The binder in this run covered a largely helical surface of a tail assembly protein. One end of that surface was rich in glutamates and ran into a loop, the middle offered glutamines and an arginine for polar contacts, and the other end held a cluster of methionines.

The target sequence: MKVTTIKIPELSKKAYPVLTSNRNIMRMNKYQLAIVNKEAEIEGSEDFSDSIELNLFAVESTLSFIRSILDLDEETYELLLDVDANRTQEIAQKLTSYLMGMTDEDIKKMEESRDEDPKDQTSGNESTI

The starting design, a helical minibinder of 69 residues: SKEEFIERLKKLVEKLLEDPIVRPYKPIFDEMYERAKRLINSHPQLAGYLANFTAFRMLFLAWWIEKNN

Predicted complex (target, then binder):
């Protein structure tokens, strides 16, 4: 069985294994469903507090998901808390892609389809699209 | 800007629908786009985050359609 790995320089130099286990697939599905359900809860609202709630929930859920898949200890998780939110969203999407069975080539094609313009990754509230 | 994020999603759908295997699923992609547009307009401070989630979902669905015909 091939073992997919991911490198996250913000956390360490090691390559983290991404195991396509039933447990990790369940974690991924729970994460994705939780975000979709929260979006549905605020759909139709223009209340600013609902925007804050979704943002907080999405950030916390994303960080918790990354920690669970990579089995991060508390010290390493503290480093993740200081990583840019757009970057943590990117990491979570890549983990999701691996768990769904996408190869590195599939992910590359997906990223190329998404990027119509080069993006400057120093923007605080922007991610790839 | 939120307008830029919405436009990028529109262009993404147009690009994905160039694939004849994906094209029959146009109504689903249009619905995803319209829902994202509504959410972004109602919550403009989350535009980048919402657009990013939507783009990923669109790309994953297109990949899944290709994989399963």
């Amino acid at each position: 069985m091939k073992v997919t790995t991911i490198k996250i320089p913000e956390l360490s130099k090691k390559a983290y294994p991404v195991l396509t286990s039933n447990r990790n697939i369940m974690r991924m599905n729970k994460y994705q469903l939780a975000i979709v359900n929260k979006e549905a809860e605020i759909e139709g609202s223009e209340d600013f507090s609902d925007s804050i709630e979704l943002n907080l929930f999405a950030v916390e859920s994303t960080l918790s998901f990354i920690r669970s898949i990579l089995d991060l200890d508390e010290e390493t998780y503290e480093l993740l808390l200081d990583v840019d939110a757009n970057r943590t969203q990117e990491i979570a999407q890549k983990l999701t892609s691996y768990l769904m069975g996408m190869t590195d080539e599939d992910i590359k094609k997906m990223e190329e389809s998404r990027d119509e313009d080069p993006k400057d990754q120093t923007s605080g509230n922007e991610s790839t699209i | 800007s939120k307008e830029e994020f919405i436009e990028r999603l529109k262009k993404l759908v147009e690009k994905l629908l160039e694939d004849p295997i994906v094209r029959p699923y146009k109504p689903i992609f249009d619905e995803m786009y319209e829902r994202a547009k509504r959410l972004i307009n109602s919550h403009p401070q989350l535009a980048g985050y919402l657009a990013n989630f939507t783009a990923f979902r669109m790309l994953f669905l297109a990949w899944w359609i290709e994989k399963n015909n």

Every structure and outcome here was computed rather than measured, with each mutation judged by how a model rated the predicted interface. In each round, a script mutated the best design so far, called the baseline, and the change was kept only if it ranked better.

Round 1 tried A51I, in the binder's third helix, and it came out far behind in the prediction. The alanine had made no consistent contact with the target, and with isoleucine there the model could no longer place the binder reliably. A bulky, branched side chain may have disturbed the binder's own packing or its approach to the target, but there were no dependable contacts to show which. Alanine stayed.

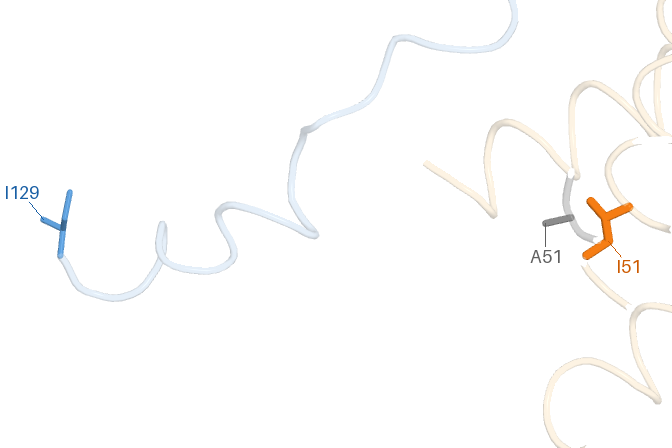
A51I near target I129, with the old side chain in gray, the new one in orange and the target in blue. Dashes in these pictures mark polar contacts in a single prediction; some don't hold up in repeat predictions, and the text doesn't count them.

Round 2 made the double mutation S42N+A55E, and predicted binding was improved. In the second helix, binder S42 had only grazed target S45 and E46, whereas asparagine hydrogen-bonded to the backbone of target E43 and rested against E46. In the third helix, binder A55 had hardly reached target R114, and glutamate formed a salt bridge with it.

Binder N52 also gained a hydrogen bond to target R114 and lost one to Q89, while binder R35 lost its salt bridge to target E39. Both new side chains reached partners that the shorter ones had only brushed, so either could have been responsible. The pair was carried forward.

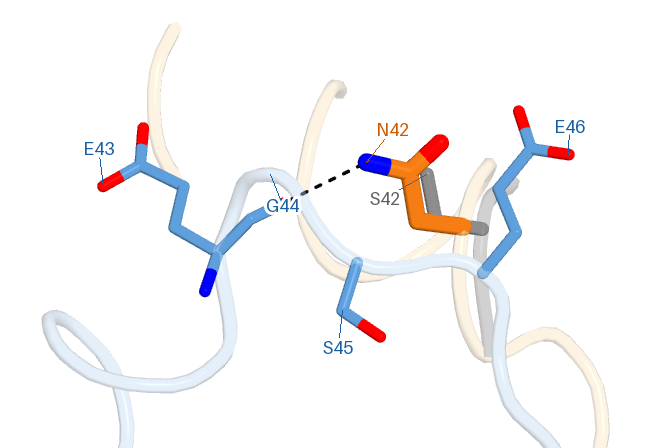
S42N beside target E43, G44, S45 and E46.

With L50E in round 3, predicted binding was essentially unchanged. This third-helix leucine had lain against target E39, and glutamate kept that contact while bringing like charges close together. The salt bridge from binder R35 to target E39 reappeared, which may have offset the repulsion. The baseline kept its leucine.

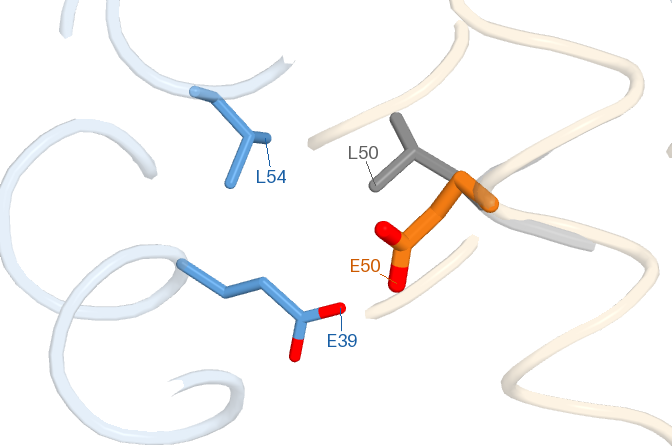
L50E with target E39 and L54.

Round 4 introduced F60L, farther along the third helix, and produced a better predicted binder. Phenylalanine had touched target M100 and M102, while leucine touched only M100. Binder W63 now also settled against target M100, and binder N52 regained its hydrogen bond to target Q89. The smaller hydrophobic side chain may have let the helix fit more comfortably against the methionines. F60L joined the baseline.

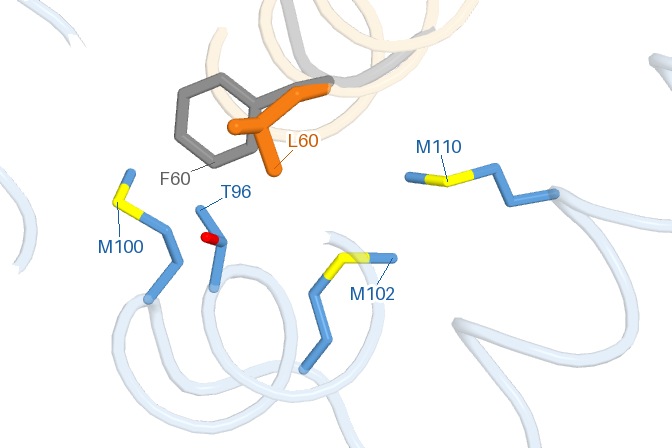
F60L among target T96, M100, M102 and M110.

L39Y, the second-helix mutation of round 5, ranked worse. Tyrosine lay against target E39 and E43 just as leucine had, so its own contacts did not explain the result. Nearby, binder R35 lost a hydrogen bond to the backbone of target V36, and binder H43 lost contact with target D50. The larger ring may have nudged this part of the binder out of position, and it was not kept.

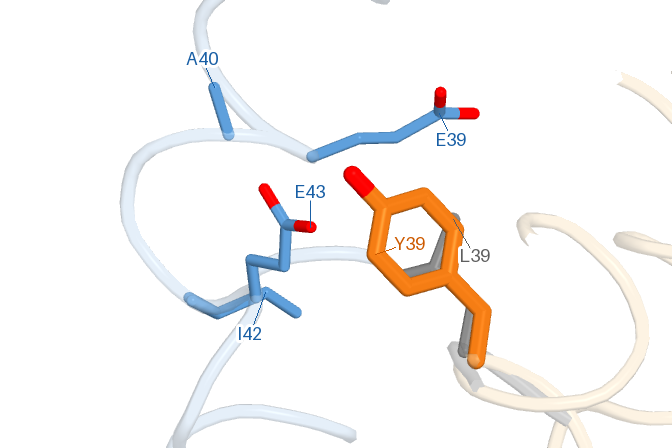
L39Y facing target E39, A40, I42 and E43.

Round 6 tested Y49H+F53H in the third helix, and the pair came out level with the baseline in the prediction. Binder Y49 had rested on target A58 and Q89, with a backbone hydrogen bond to Q89. Its replacement hydrogen-bonded to Q89 and touched target I129. Binder F53 had leaned on target I35 and Q89, while histidine there only skimmed Q89 and Q93. The original rings seemed replaceable, although opposing effects could have cancelled. Neither mutation was retained.

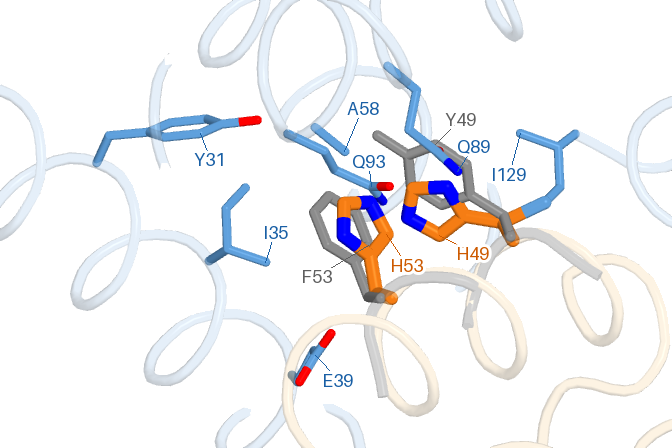
Y49H+F53H with target residues including I35, A58, Q89, Q93 and I129.

In round 7, N52F reduced predicted binding. From the third helix, the asparagine had hydrogen-bonded to target Q89, Q93 and R114. Phenylalanine still touched Q89 and had a backbone hydrogen bond with Q93, but its ring could not replace the bonds of an amide. The links from binder R35 to target V36 and from binder H43 to target D50 also disappeared. Losing the polar network was the likeliest cost, and asparagine remained.

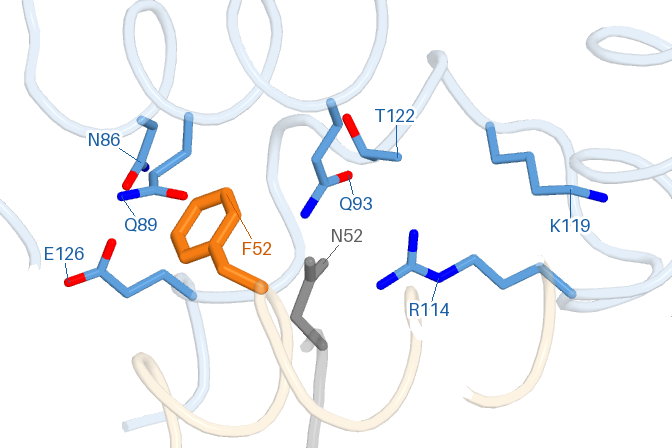
N52F and its target neighbors, including Q89, Q93 and R114.

Round 8 tried N52T at the same position and gave a poorer predicted binder than the baseline. Threonine stayed in contact with target Q89 but made none of the asparagine's hydrogen bonds. Because threonine is small and polar, this suggested that the position needed a group placed well enough to bond with the target, and that polarity alone was insufficient. The mutation was dropped.

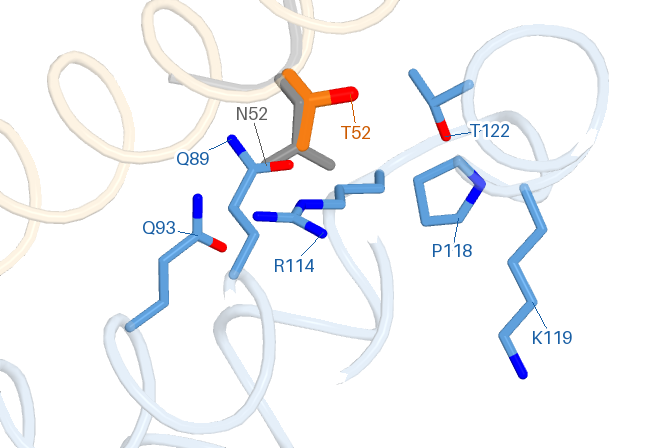
N52T near target Q89, Q93, R114, P118, K119 and T122.

Q45P+F56Y, in round 9, left predicted binding about where it was. In the loop between the binder's second and third helices, Q45 had touched target F48 and hydrogen-bonded to S51, while proline only brushed F48. At binder position 56, tyrosine preserved phenylalanine's contacts with target Q93, T96 and M110 and added hydrogen bonds to S97 and the Q93 backbone. A gain at one site may have balanced a loss at the other, or both may have mattered little. The baseline stood.

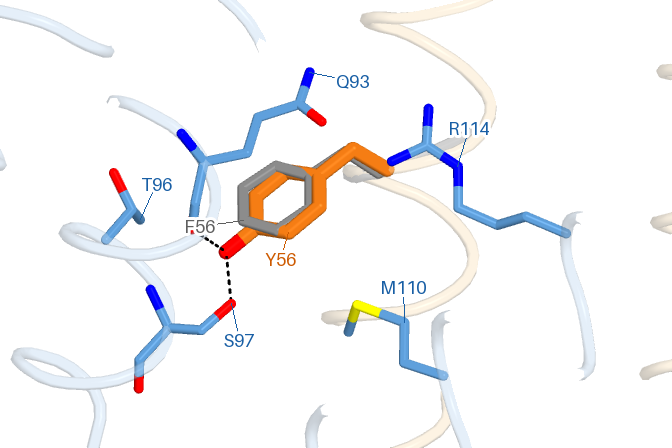
F56Y against target Q93, T96, S97, M110 and R114.

Round 10 placed F5L in the first helix, and the design ranked about the same. In the baseline, phenylalanine had made only glancing contact with target S127, and leucine was similarly distant from target D120. There seemed to be little at stake here, and the mutation was not adopted.

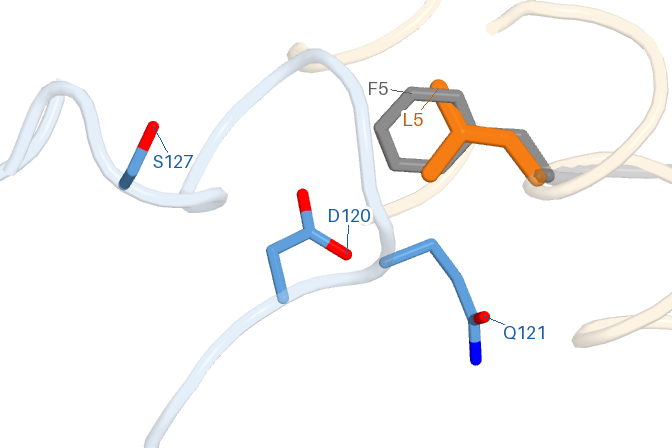
F5L with target D120, Q121 and S127.

Predicted binding was unchanged by Q45F in round 11. Phenylalanine kept the binder loop in contact with target F48 but gave up glutamine's contact and hydrogen bond with target S51. That bond appeared dispensable, at least with an aromatic ring sitting against F48. Glutamine stayed in the baseline.

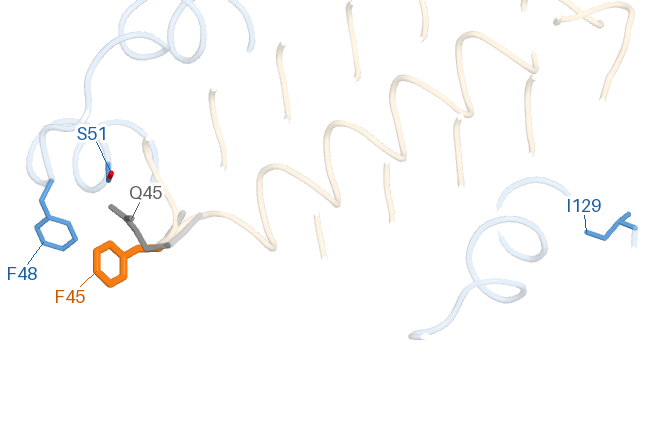
Q45F beside target F48, S51 and I129.

Round 12 tried R35I in the second helix, which came out neither ahead nor behind in the prediction. Arginine had formed salt bridges with target E39 and E43 and a hydrogen bond to the V36 backbone, whereas isoleucine scarcely reached E43. Binder F53 gained a contact with target E39. The contacts did not explain why the loss cost so little, though exposed salt bridges often contribute modestly because water competes for the charges. Arginine was retained.

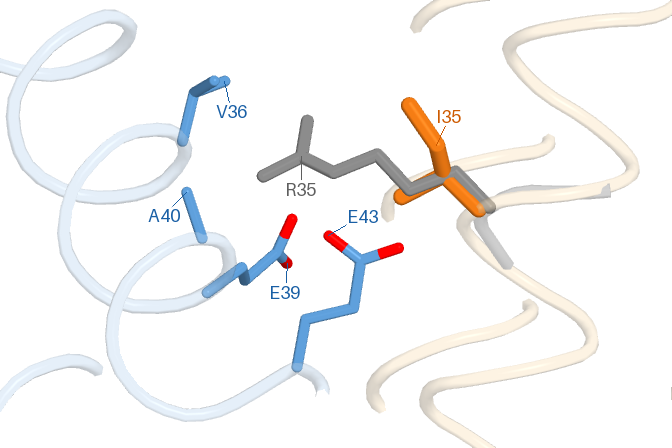
R35I opposite target V36, E39, A40 and E43.

Round 13 combined N42K+Y49S and yielded a comparable predicted binder. Lysine reproduced asparagine's hydrogen bond to the target E43 backbone and its contact with E46. Serine gave up most of tyrosine's hold on target A58 and Q89, but binder F53 picked up A58, perhaps compensating. Binder R57 also gained contact with target V36, while binder R35 and H43 lost packing against target E43 and D50, respectively. Neither mutation went forward.

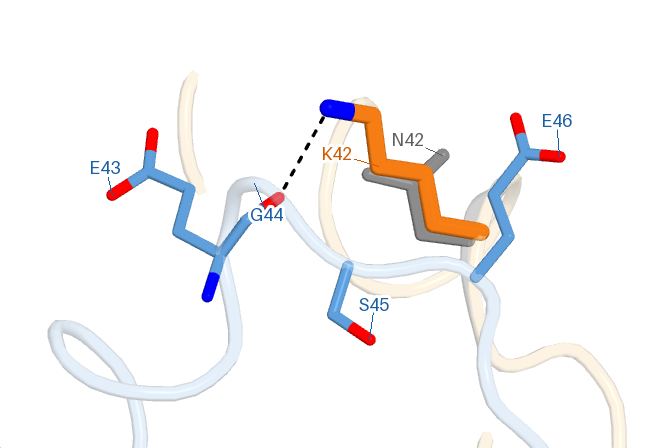
N42K alongside target E43, G44, S45 and E46.

F53Q, in round 14, came out ahead in the prediction. Phenylalanine had sat against target I35 and Q89, and glutamine traded that packing for a hydrogen bond to target Q93. The gain came even though binder N52 let go of target Q89 and binder H43 lost touch with target D50. A flexible amide plausibly suited this polar patch, where the histidine of round 6 had made no such bond. F53Q entered the baseline.

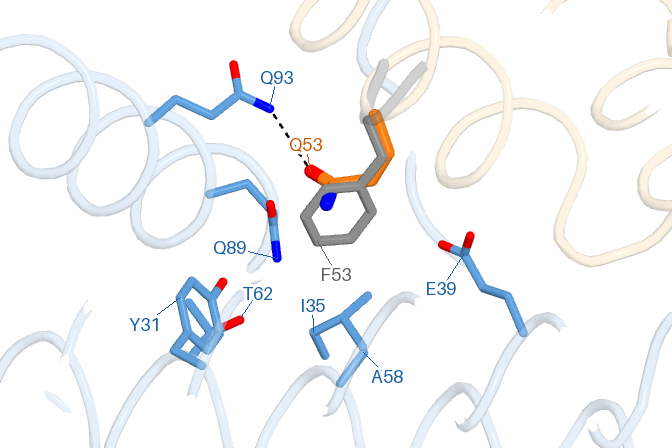
F53Q surrounded by target residues including I35, A58, Q89 and Q93.

Round 15 tested L50F, and the ranking was essentially unchanged. The side chain switched partners, from target E39 for leucine to target L54 for phenylalanine. Binder R8 gained a salt bridge with target D117, and binder Q53 a hydrogen bond to target Q89, without any clear predicted benefit. Together with round 3, this suggested a tolerant position. Leucine remained.

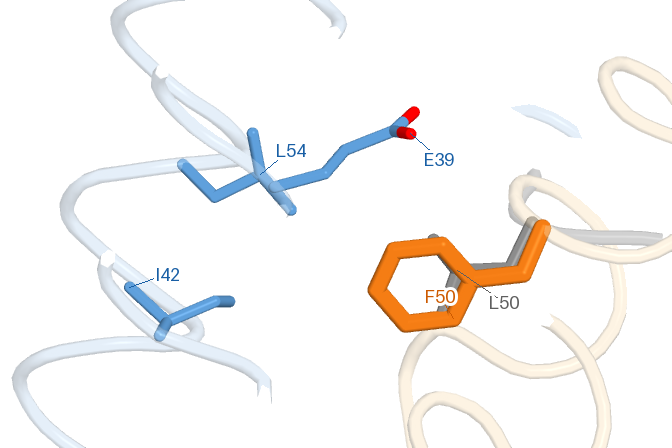
L50F near target E39, I42 and L54.

In round 16, N52S ranked on a par with the baseline. Serine preserved asparagine's hydrogen bonds to target Q93 and R114, including the backbone bond with R114, while binder K15 and H43 picked up packing against target E116 and D50, respectively. This fitted the idea that phenylalanine and threonine had suffered from breaking the polar network, although they were tested before F53Q was in place. Asparagine was kept.

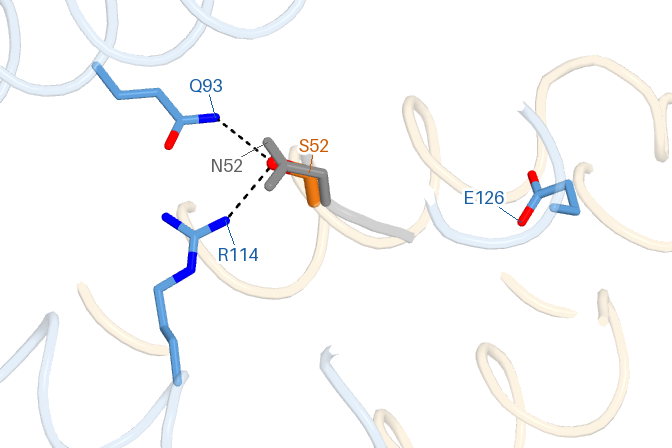
N52S with target Q93, R114 and E126.

The best design overall was the baseline from round 14, which carried S42N+F53Q+A55E+F60L. It ranked far better than the start, and its interface was predicted with confidence.

Its sequence: SKEEFIERLKKLVEKLLEDPIVRPYKPIFDEMYERAKRLINNHPQLAGYLANQTEFRMLLLAWWIEKNN

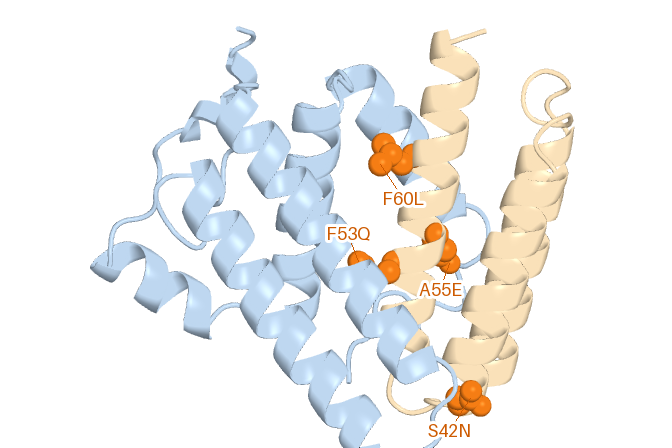
The whole final complex, with the target in pale blue, the binder in pale orange and the side chains that differ from the start as orange spheres.

Taken together, the predictions favored a third helix that met the target's polar middle with well-placed polar side chains. That meant asparagine or serine at binder position 52 to bond with target Q93 and R114, and glutamine at 53 to reach Q93. Glutamate at binder position 55 paired with target R114, though its benefit was seen only together with asparagine at 42. Farther along, the favored design turned hydrophobic, with binder F56, L59, L60 and W63 covering the target's methionines, and leucine preferred to phenylalanine at 60.

At the acidic end, binder R35, R38 and R57 supplied salt bridges to target E39 or E43, while binder H43 held the backbone around the target's loop. Of these, only R35 was varied, and it proved replaceable. Binder positions 5, 45 and 50 also tolerated the changes tried, as did 49 within double mutations. The predictions favored keeping alanine at binder position 51 and leucine at 39. They disfavored tyrosine at 39, side chains at 52 that gave up its hydrogen bonds and, above all, isoleucine at 51.